The target is the bacillithiol system redox-active protein YtxJ from Flavobacteriales: MENWRTLNTIEGIDAIIEASNHKPQIIFKHSTTCGISANAHHKLENDFSELEGKVDFYYLDLLANRPISNAVADKTGVLHQSPQIILLKNGEVAYTVTHLAINPTKIAEHL

The binder is a nanobody, numbered sequentially along the chain shown rather than by an antibody scheme. Its starting sequence, the first working design, is: EVQLVESGGGLVQAGDSLRLSCTASGRTFSDLAVAWFRQAPGKEREFVSVIILKADFDDYADSVRGRFSISADSAKNTVYLQMNSLKPEDTAVYYCAVRELSSLRGYRREDRYSHWGQGTQVTVSS

The two are predicted to dock like this:
Amino acid sequence: MENWRTLNTIEGIDAIIEASNHKPQIIFKHSTTCGISANAHHKLENDFSELEGKVDFYYLDLLANRPISNAVADKTGVLHQSPQIILLKNGEVAYTVTHLAINPTKIAEHL
Amino acid sequence: EVQLVESGGGLVQAGDSLRLSCTASGRTFSDLAVAWFRQAPGKEREFVSVIILKADFDDYADSVRGRFSISADSAKNTVYLQMNSLKPEDTAVYYCAVRELSSLRGYRREDRYSHWGQGTQVTVSS
């Protein structure tokens, strides 16, 4: 199984935005103590094949990284939600989705 | 002032593996972005790979993705480039380079890197 990468620094946000000029980048905001986040995490794990090899996937633990989560919102212009997917392409937000609407197949349609 | 020393180059046959090392003095790699570039004869220098330890981030040029792997040993202040499944088109002088972490836009661009090693030759014969 491809390992999800971790986003836990401000520098990582800038690197990810730049990398989106060469390959689609996903930031997944997740809370380890939230049932809706656990459901989204489960869907993404089970159906990750829709995304595998097509994106770089970054997991952001909201409990541990509130300042980083705030910086993502500031730098992307996407208001914070939890759980939340932000898809970046060509240095810009191409798609975002939250809560129970998170669906790997739908994310893949925006690649 | 940071100084970079590459090593590990050599002559190998197609399909072989080789590991390059870049060791720094004067600065720790945890404070820098560290990249490998390469220059084949008669060609411009091109991006190969980058590692940014502080950001838990790495990236690769498409031509080497899946074959090359970049890693670091913080205790030795050394970055490695593991090169597997080598091809004749990988023949080049390989350079280690560093840049500051302020604004990582253009991390693939050679003109954004402030310090460079002297290079190590990799030659892949068919």

All structures and effects reported here are computed by a prediction model, not measured, and may not reflect real binding.

## Trial 1: Leu53Glu

This trial replaces Leu53, in the nanobody's CDR2, with glutamate. The mutation is predicted to be harmless, with binding about level with the starting design. Neither the leucine nor the glutamate makes a steady contact with the target, so exchanging a greasy side chain for a charged one probably matters little at this position. The working design keeps Leu53.

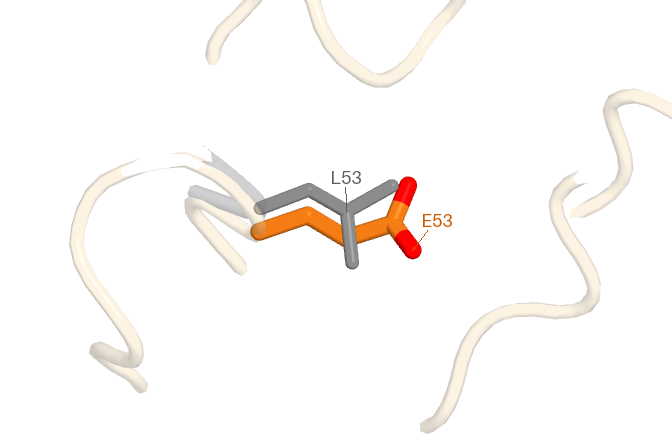
Leu53Glu in the binder, with the old side chain in gray and the new one in orange; no target residue (blue in these views) is close enough to be drawn. In every panel, a dashed line is a polar contact in that particular model; the text goes by what most predictions agree on, which may be fewer bonds.

## Trial 2: Lys54Asn/Phe57Asp

Two CDR2 residues change together: Lys54 to asparagine and Phe57 to aspartate. The calculation disfavors the pair strongly, a large predicted loss. In the working design, Lys54 packs against the target's Glu11 and forms a salt bridge with it, while Phe57 packs on the target's Ala15 and Ala19. The variant's placement is too uncertain for its new contacts to be read. Asparagine cannot supply the lysine's positive charge, and aspartate is a poor replacement for an aromatic ring resting on alanines, so either change could contribute. The trial does not separate them, and both are dropped.

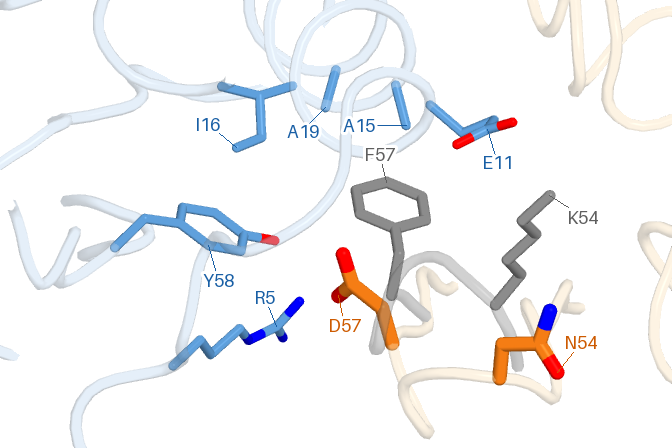
Lys54Asn and Phe57Asp laid onto the earlier design's pose, with the target's Glu11, Ala15 and Ala19 among the residues drawn.

## Trial 3: Asp56Asn/Arg108Trp

Here Asp56 in CDR2 becomes asparagine and Arg108 in CDR3 becomes tryptophan. Predicted binding is far weaker. Before the change, Asp56 only grazes the target's Thr6, whereas Arg108 packs on the target's His22. The model does not settle on a reliable arrangement for the variant. Both mutations remove a charge, which may be part of the reason, but the share of each is unknown. The working design stays as it was.

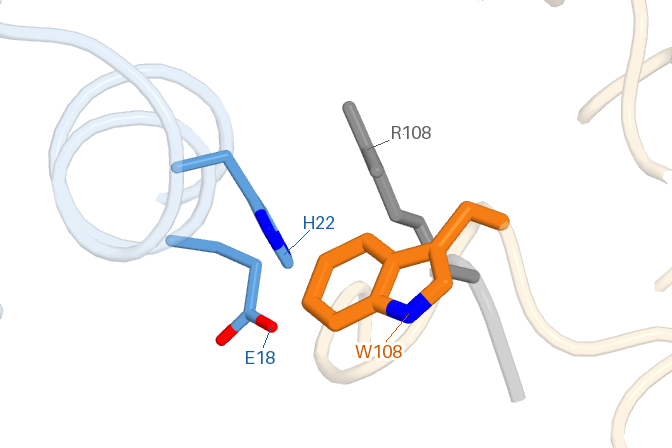
Arg108Trp in the binder, beside the target's Glu18 and His22.

## Trial 4: Arg108Asn

This trial changes Arg108 alone, to asparagine. It is predicted to bind much more weakly than the working design. The arginine's packing on the target's His22 can no longer be relied on, and no trustworthy contact for Asn108 replaces it. Asparagine is shorter and uncharged, so the loss plausibly reflects missing reach, missing positive charge, or both. Because nothing else changes, this result shows that position 108 is sensitive by itself. Arg108 is retained.

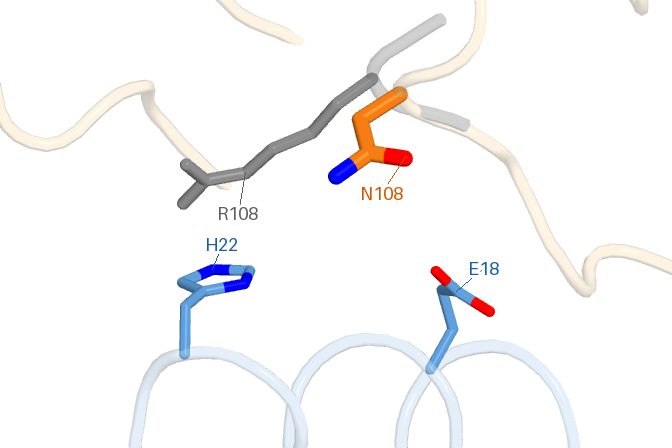
Arg108Asn in the binder, beside the target's Glu18 and His22.

## Trial 5: Ala55Val

Ala55, in CDR2, becomes valine. The result is a plain predicted loss, though not among the largest. Ala55 packs on the target's Glu11; Val55 does too, and also reaches Gly12. Elsewhere, the binder's Arg105 begins to pack on the target's Asp14, but Lys54 gives up its packing on Glu11. More contact from residue 55 therefore does not bring stronger predicted binding. One possible reason is that a purely hydrophobic side chain gives little back beside an acidic residue. Alanine remains.

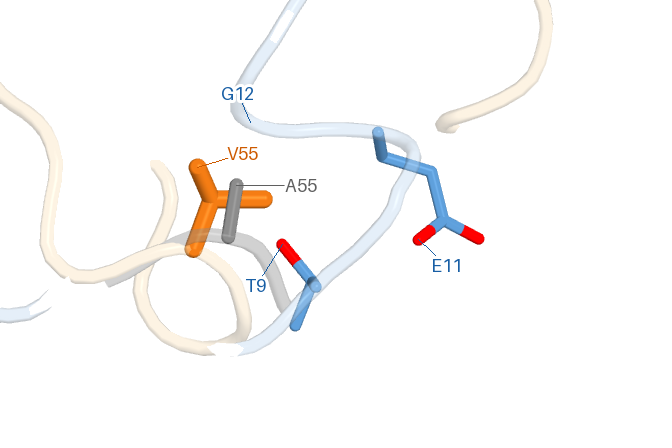
Ala55Val in the binder, with the target's Thr9, Glu11 and Gly12.

## Trial 6: Ala55Tyr

The same position now receives tyrosine. Predicted binding is far weaker, a larger drop than with valine. The alanine's packing on the target's Glu11 is not replaced by any contact that can be read with confidence. Tyrosine is much bulkier than alanine, and its ring may simply be too large for the space, though without a dependable pose this remains a guess. Ala55 stays in the working design.

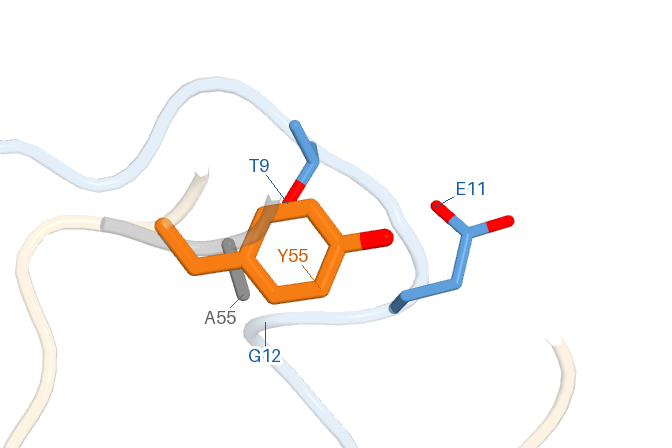
Ala55Tyr in the binder, with the target's Thr9, Glu11 and Gly12.

## Trial 7: Gly106Leu

Gly106, in CDR3, is replaced by leucine. The calculation sees essentially no difference. The glycine's backbone hydrogen-bonds to the target's Glu18; with leucine that bond is gone, and the new residue makes only slight contact with Glu18. The contacts alone would suggest some cost, so they do not fully explain the neutral result. With no gain to carry forward, Gly106 remains.

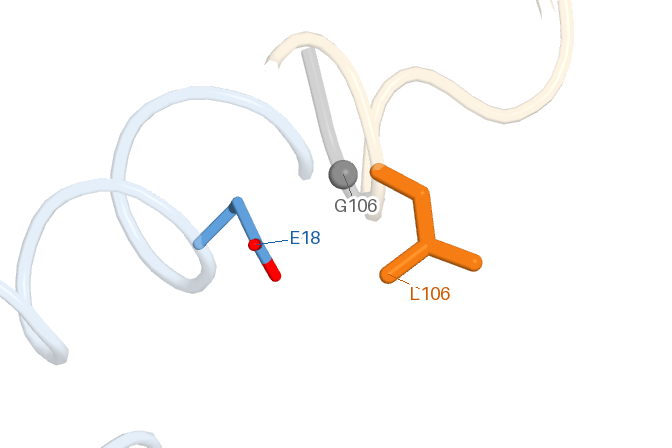
Gly106Leu in the binder, beside the target's Glu18.

## Trial 8: Leu101Met

Leu101, in CDR3, becomes methionine. This is a predicted gain, and Leu101Met enters the working design. The reason is not obvious at the mutated position: leucine and methionine, both hydrophobic, each touch the target's Glu11 only lightly. The differences lie elsewhere. The backbone of Ala55 now hydrogen-bonds to the target's Thr9, but Lys54 loses its salt bridge with Glu11, Leu104 loses its packing there, and the binder's Asp59 comes near the target's like-charged Asp56. This mixed picture does not account for the improvement.

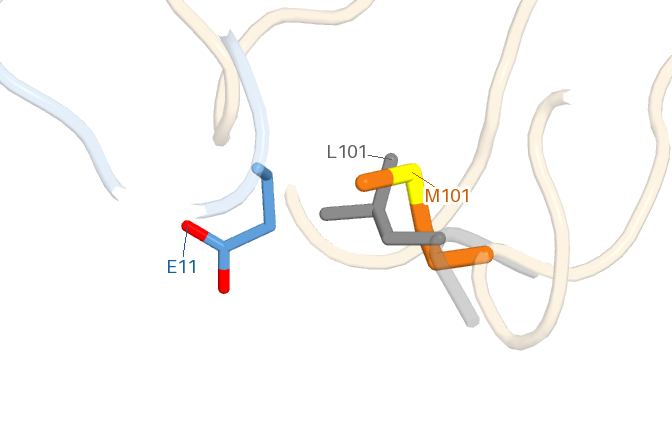
Leu101Met in the binder, beside the target's Glu11.

## Trial 9: Lys54Arg/Arg108Thr

Against the updated working design, Lys54 becomes arginine and Arg108 becomes threonine. The double mutant is predicted to be very harmful. Lys54 had been packing on the target's Glu11 and Arg108 on His22; neither replacement has a pose firm enough to interpret. Lys54Arg preserves the positive charge, while Arg108Thr removes one and shortens the side chain. The second change resembles the costly Arg108Asn, but this trial cannot assign the loss to either residue. Both revert.

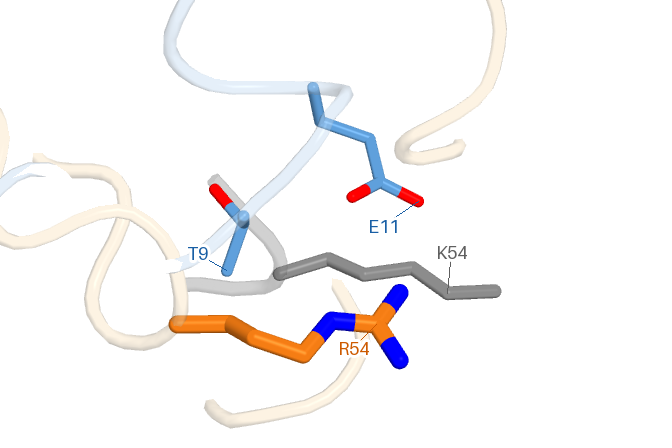
Lys54Arg in the binder, with the target's Thr9 and Glu11.

## Trial 10: Val34Thr/Ala55Gln

Val34 in CDR1 becomes threonine, and Ala55 in CDR2 becomes glutamine. The pair is favored by the calculation, and both mutations are carried forward alongside Leu101Met. Residue 34 has no steady target contact in either form. At position 55, the alanine's packing on Glu11 and its backbone hydrogen bond to Thr9 give way to a richer set: the Gln55 side chain hydrogen-bonds to the backbone of the target's Thr6, Asn8 and Thr9, bonds to the Thr9 side chain, and packs on Leu7 and Gly12.

Around it, the binder's Asp56 now packs on Arg5, Leu104 on Glu11 and Arg105 on Asp14, although Asp58 loses a backbone hydrogen bond to Arg5. A polar side chain able to bond with exposed backbone probably suits this loop, but the two mutations were not tested apart.

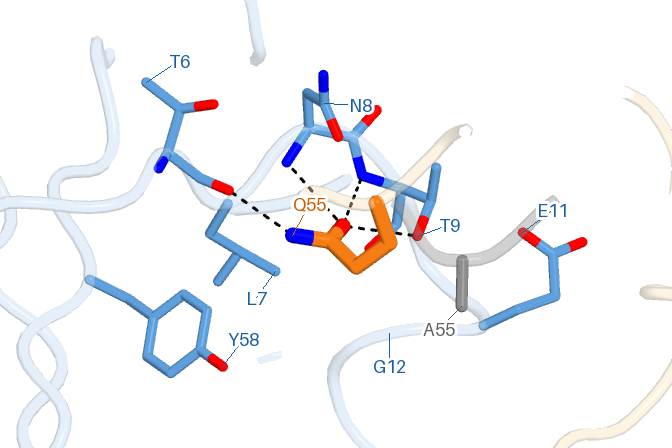
Ala55Gln in the binder, with the target's Thr6, Leu7, Asn8, Thr9 and Gly12 among the residues drawn.

## Trial 11: Asp56Tyr/Arg105Gln

Asp56 in CDR2 becomes tyrosine, and Arg105 in CDR3 becomes glutamine. Together they bring a large predicted loss. Asp56 had packed on the target's Arg5, and its side chain had hydrogen-bonded to the backbone of Thr6; Tyr56 packs on Thr6 and Asn8 instead. Arg105 had both packed on and formed a salt bridge with the target's Asp14, despite lying near the like-charged Lys75. Gln105 retains only the packing. Each mutation removes a charge that faces an opposite one, a likely source of trouble, but the pair leaves their shares open. Neither is adopted.

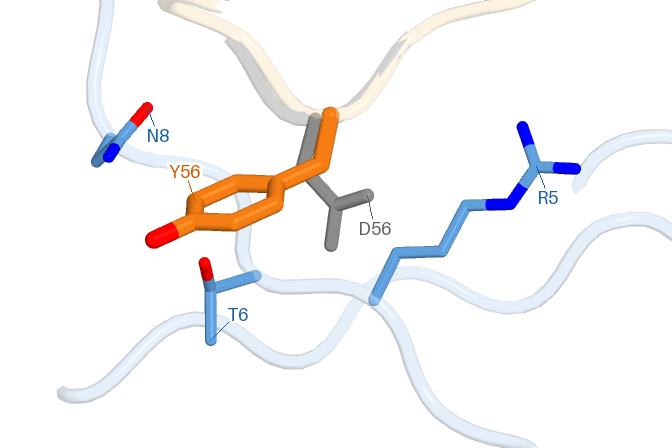
Asp56Tyr in the binder, with the target's Arg5, Thr6 and Asn8.

## Trial 12: Asp59Met/Gly106His

Asp59 in CDR2 becomes methionine, and Gly106 in CDR3 becomes histidine. Predicted binding falls sharply. Asp59 makes only glancing contact with the target's Ala19 and His22, while the backbone of Gly106 hydrogen-bonds to Glu18. No dependable contacts can be described for the variant, so the cause is unclear. Leucine at position 106 was tolerated earlier, in a previous working design, which shows that glycine is not strictly required there but does not clear histidine. The working design is unchanged.

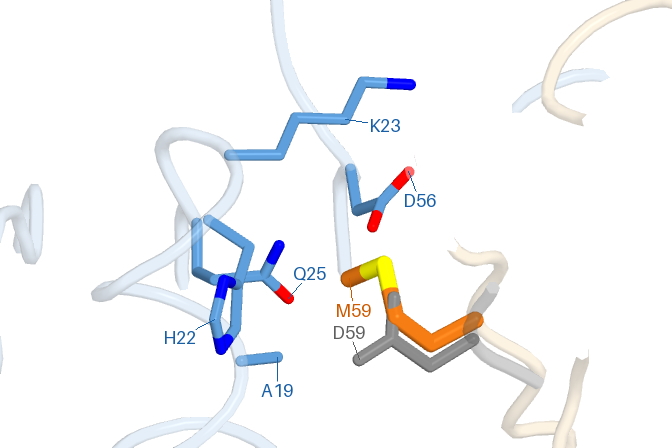
Asp59Met in the binder, with the target's Ala19 and His22 among the residues drawn.

## Trial 13: Gln55Gly/Met101His

Gln55 becomes glycine and Met101 becomes histidine. The combination is predicted to bind far more tenuously. Glycine has no side chain with which to keep the glutamine's hydrogen bonds to Thr6, Asn8 and Thr9 or its packing on Leu7 and Gly12, which offers a plausible reason for the loss. Met101 only brushes the target's Glu11, and the effect of histidine there cannot be isolated. The variant's own pose is unreliable, and both residues are kept as they were.

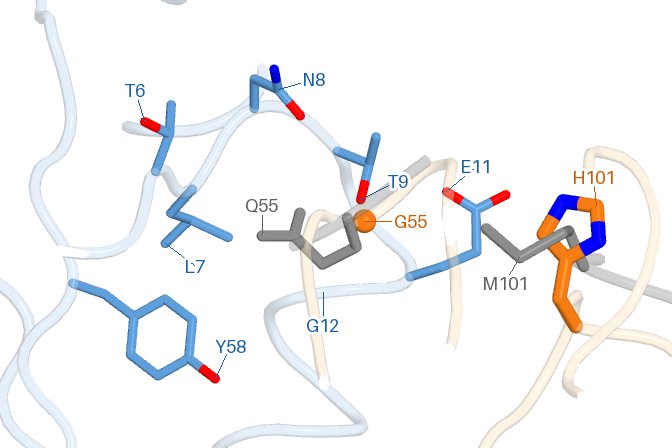
Gln55Gly and Met101His in the binder, with the target's Thr6, Asn8, Thr9 and Glu11 among the residues drawn.

## Trial 14: Gln55Leu/Asp56Trp

Two neighboring CDR2 residues change, Gln55 to leucine and Asp56 to tryptophan. The calculation strongly disfavors them. Leucine cannot form the side-chain hydrogen bonds that glutamine makes with the target's loop, and tryptophan lacks the negative charge that Asp56 places near Arg5. Either shortfall might matter; the trial does not say which dominates, and the modelled placement is too unsure to help. Gln55 and Asp56 both stay.

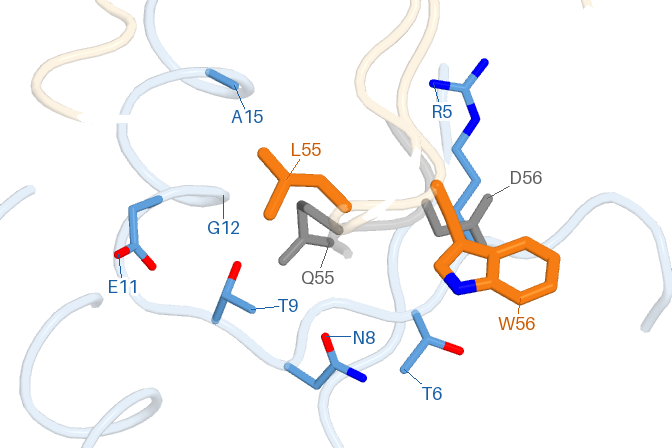
Gln55Leu and Asp56Trp in the binder, with the target's Arg5, Thr6, Asn8 and Thr9 among the residues drawn.

## Trial 15: Gln55Val

Gln55 alone becomes valine. Again there is a large predicted loss. The glutamine's hydrogen bonds to the backbone of Thr6, Asn8 and Thr9 are beyond a hydrocarbon side chain, and no confident contacts take their place. As a single mutation, this ties the loss directly to residue 55, and the missing polar group is the likeliest explanation. The working design retains glutamine.

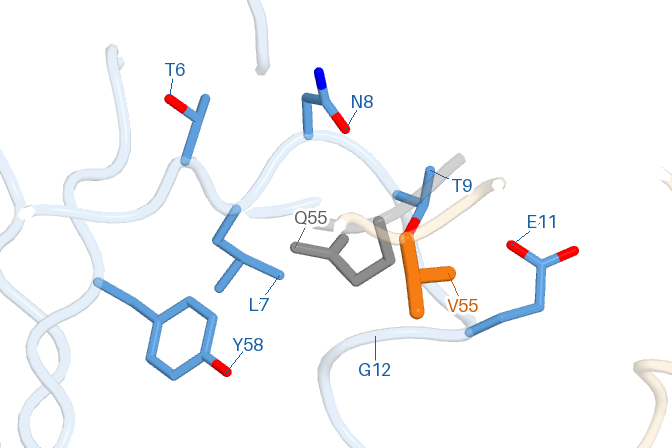
Gln55Val in the binder, with the target's Thr6, Leu7, Asn8, Thr9 and Gly12 among the residues drawn.

## Trial 16: Asp56Tyr

This trial tests Asp56Tyr without a partner. It is predicted to be severely harmful by itself. The aspartate's packing on the target's Arg5 and its side-chain hydrogen bond to the backbone of Thr6 disappear. Tyr56 instead makes a backbone hydrogen bond to Arg5 and packs on Asn8, while Gln55 gains a hydrogen bond to Asn8 and Tyr107 packs on Ala19. These new contacts do not compensate in the prediction, perhaps because tyrosine brings no negative charge to Arg5. Asp56 is kept.

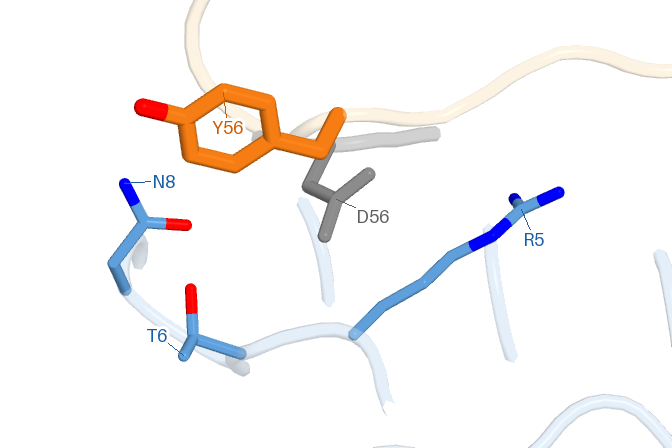
Asp56Tyr in the binder, with the target's Arg5, Thr6 and Asn8.

## Trial 17: Asp58Trp/Leu104Ser

Asp58 in CDR2 becomes tryptophan, and Leu104 in CDR3 becomes serine. Predicted binding is much weaker. Asp58 had held a salt bridge with the target's Arg5; Trp58 packs on that arginine and hydrogen-bonds to it through its backbone, but cannot restore the ionic pairing. Leu104 had packed on Glu11 and Ala15. Ser104 still packs on Ala15 and its side chain hydrogen-bonds to the backbone of Glu11, but it offers less hydrophobic surface. Losing charge at one site and hydrophobic bulk at the other may both count, in unknown proportion. Neither mutation is retained.

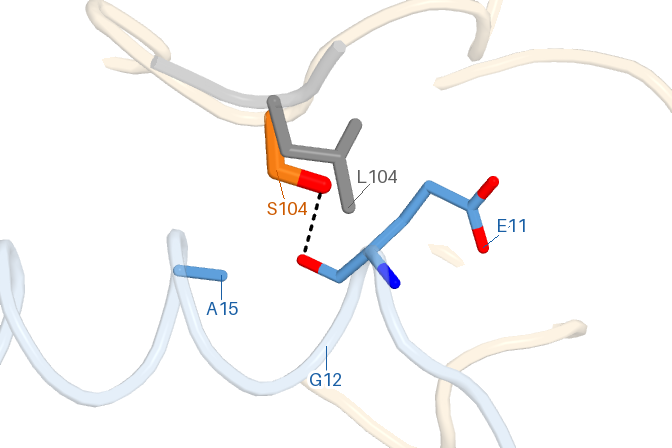
Leu104Ser in the binder, with the target's Glu11, Gly12 and Ala15.

## Trial 18: Arg105Leu/Tyr107Leu

Two CDR3 residues, Arg105 and Tyr107, both become leucine. The result is a large predicted loss. Arg105 had formed a salt bridge with the target's Asp14. Tyr107 had packed on Ala15 and Glu18, and its side chain had hydrogen-bonded to the backbone of Ala19. Leucine can provide neither the charge nor the hydrogen bond, a reasonable explanation for the drop, although the variant's pose is uncertain and the two effects remain entangled. The working design stands.

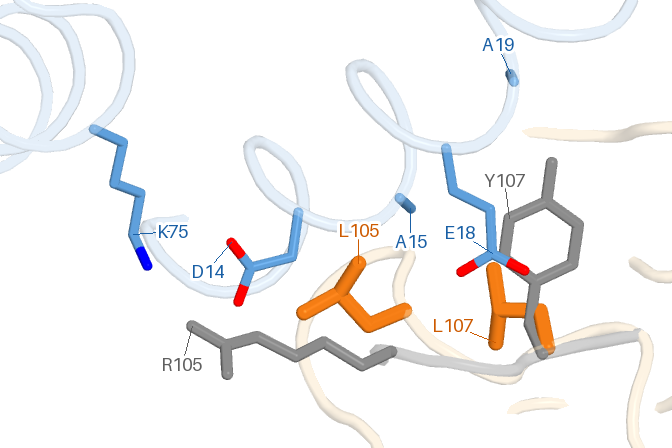
Arg105Leu and Tyr107Leu laid onto the earlier design's pose, with the target's Asp14, Ala15, Glu18, Ala19 and Lys75.

## The final design

The overall best is the starting nanobody with Val34Thr, Ala55Gln and Leu101Met. Its predicted binding is much stronger than that of the starting design, with moderate confidence in the modelled interface: EVQLVESGGGLVQAGDSLRLSCTASGRTFSDLATAWFRQAPGKEREFVSVIILKQDFDDYADSVRGRFSISADSAKNTVYLQMNSLKPEDTAVYYCAVREMSSLRGYRREDRYSHWGQGTQVTVSS

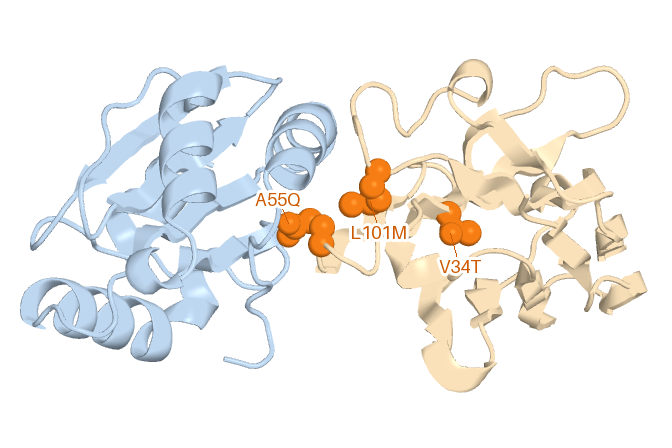
The whole final complex, with the target in pale blue, the binder in pale orange, and the side chains that differ from the start as orange spheres.

## What this target wants from a binder

The predictions favor a CDR2 that meets the target's loop at Arg5 to Thr9 with polar and acidic side chains. Position 55 wants a side chain that can hydrogen-bond to the loop's backbone, as glutamine does. Valine is disfavored there on its own, whether it replaces alanine or glutamine, and tyrosine fares badly in place of alanine. Position 56 wants aspartate, close to Arg5; tyrosine alone is costly. Aspartate at 58 also pairs with Arg5, but its importance was tested only alongside another change.

Against the helix around Ala15 and Ala19, the modelled interface uses hydrophobic and aromatic side chains: Phe57, Leu104 and Tyr107. Replacing them accompanies large losses, always in pairs, so their individual worth is unproven. The same doubt applies to Arg105, which faces the acidic Asp14, and to Lys54, near Glu11.

Arg108, beside His22, has firmer support: asparagine alone is strongly disfavored, and tryptophan and threonine fail in combinations. Position 101 accepts methionine with a predicted benefit that the contacts do not explain. Positions 53 and 106 tolerated one substitution each, glutamate and leucine, without gain.

Overall, the predictions advise against removing charges that face opposite charges, and against assuming that extra packing can replace a lost hydrogen bond or salt bridge.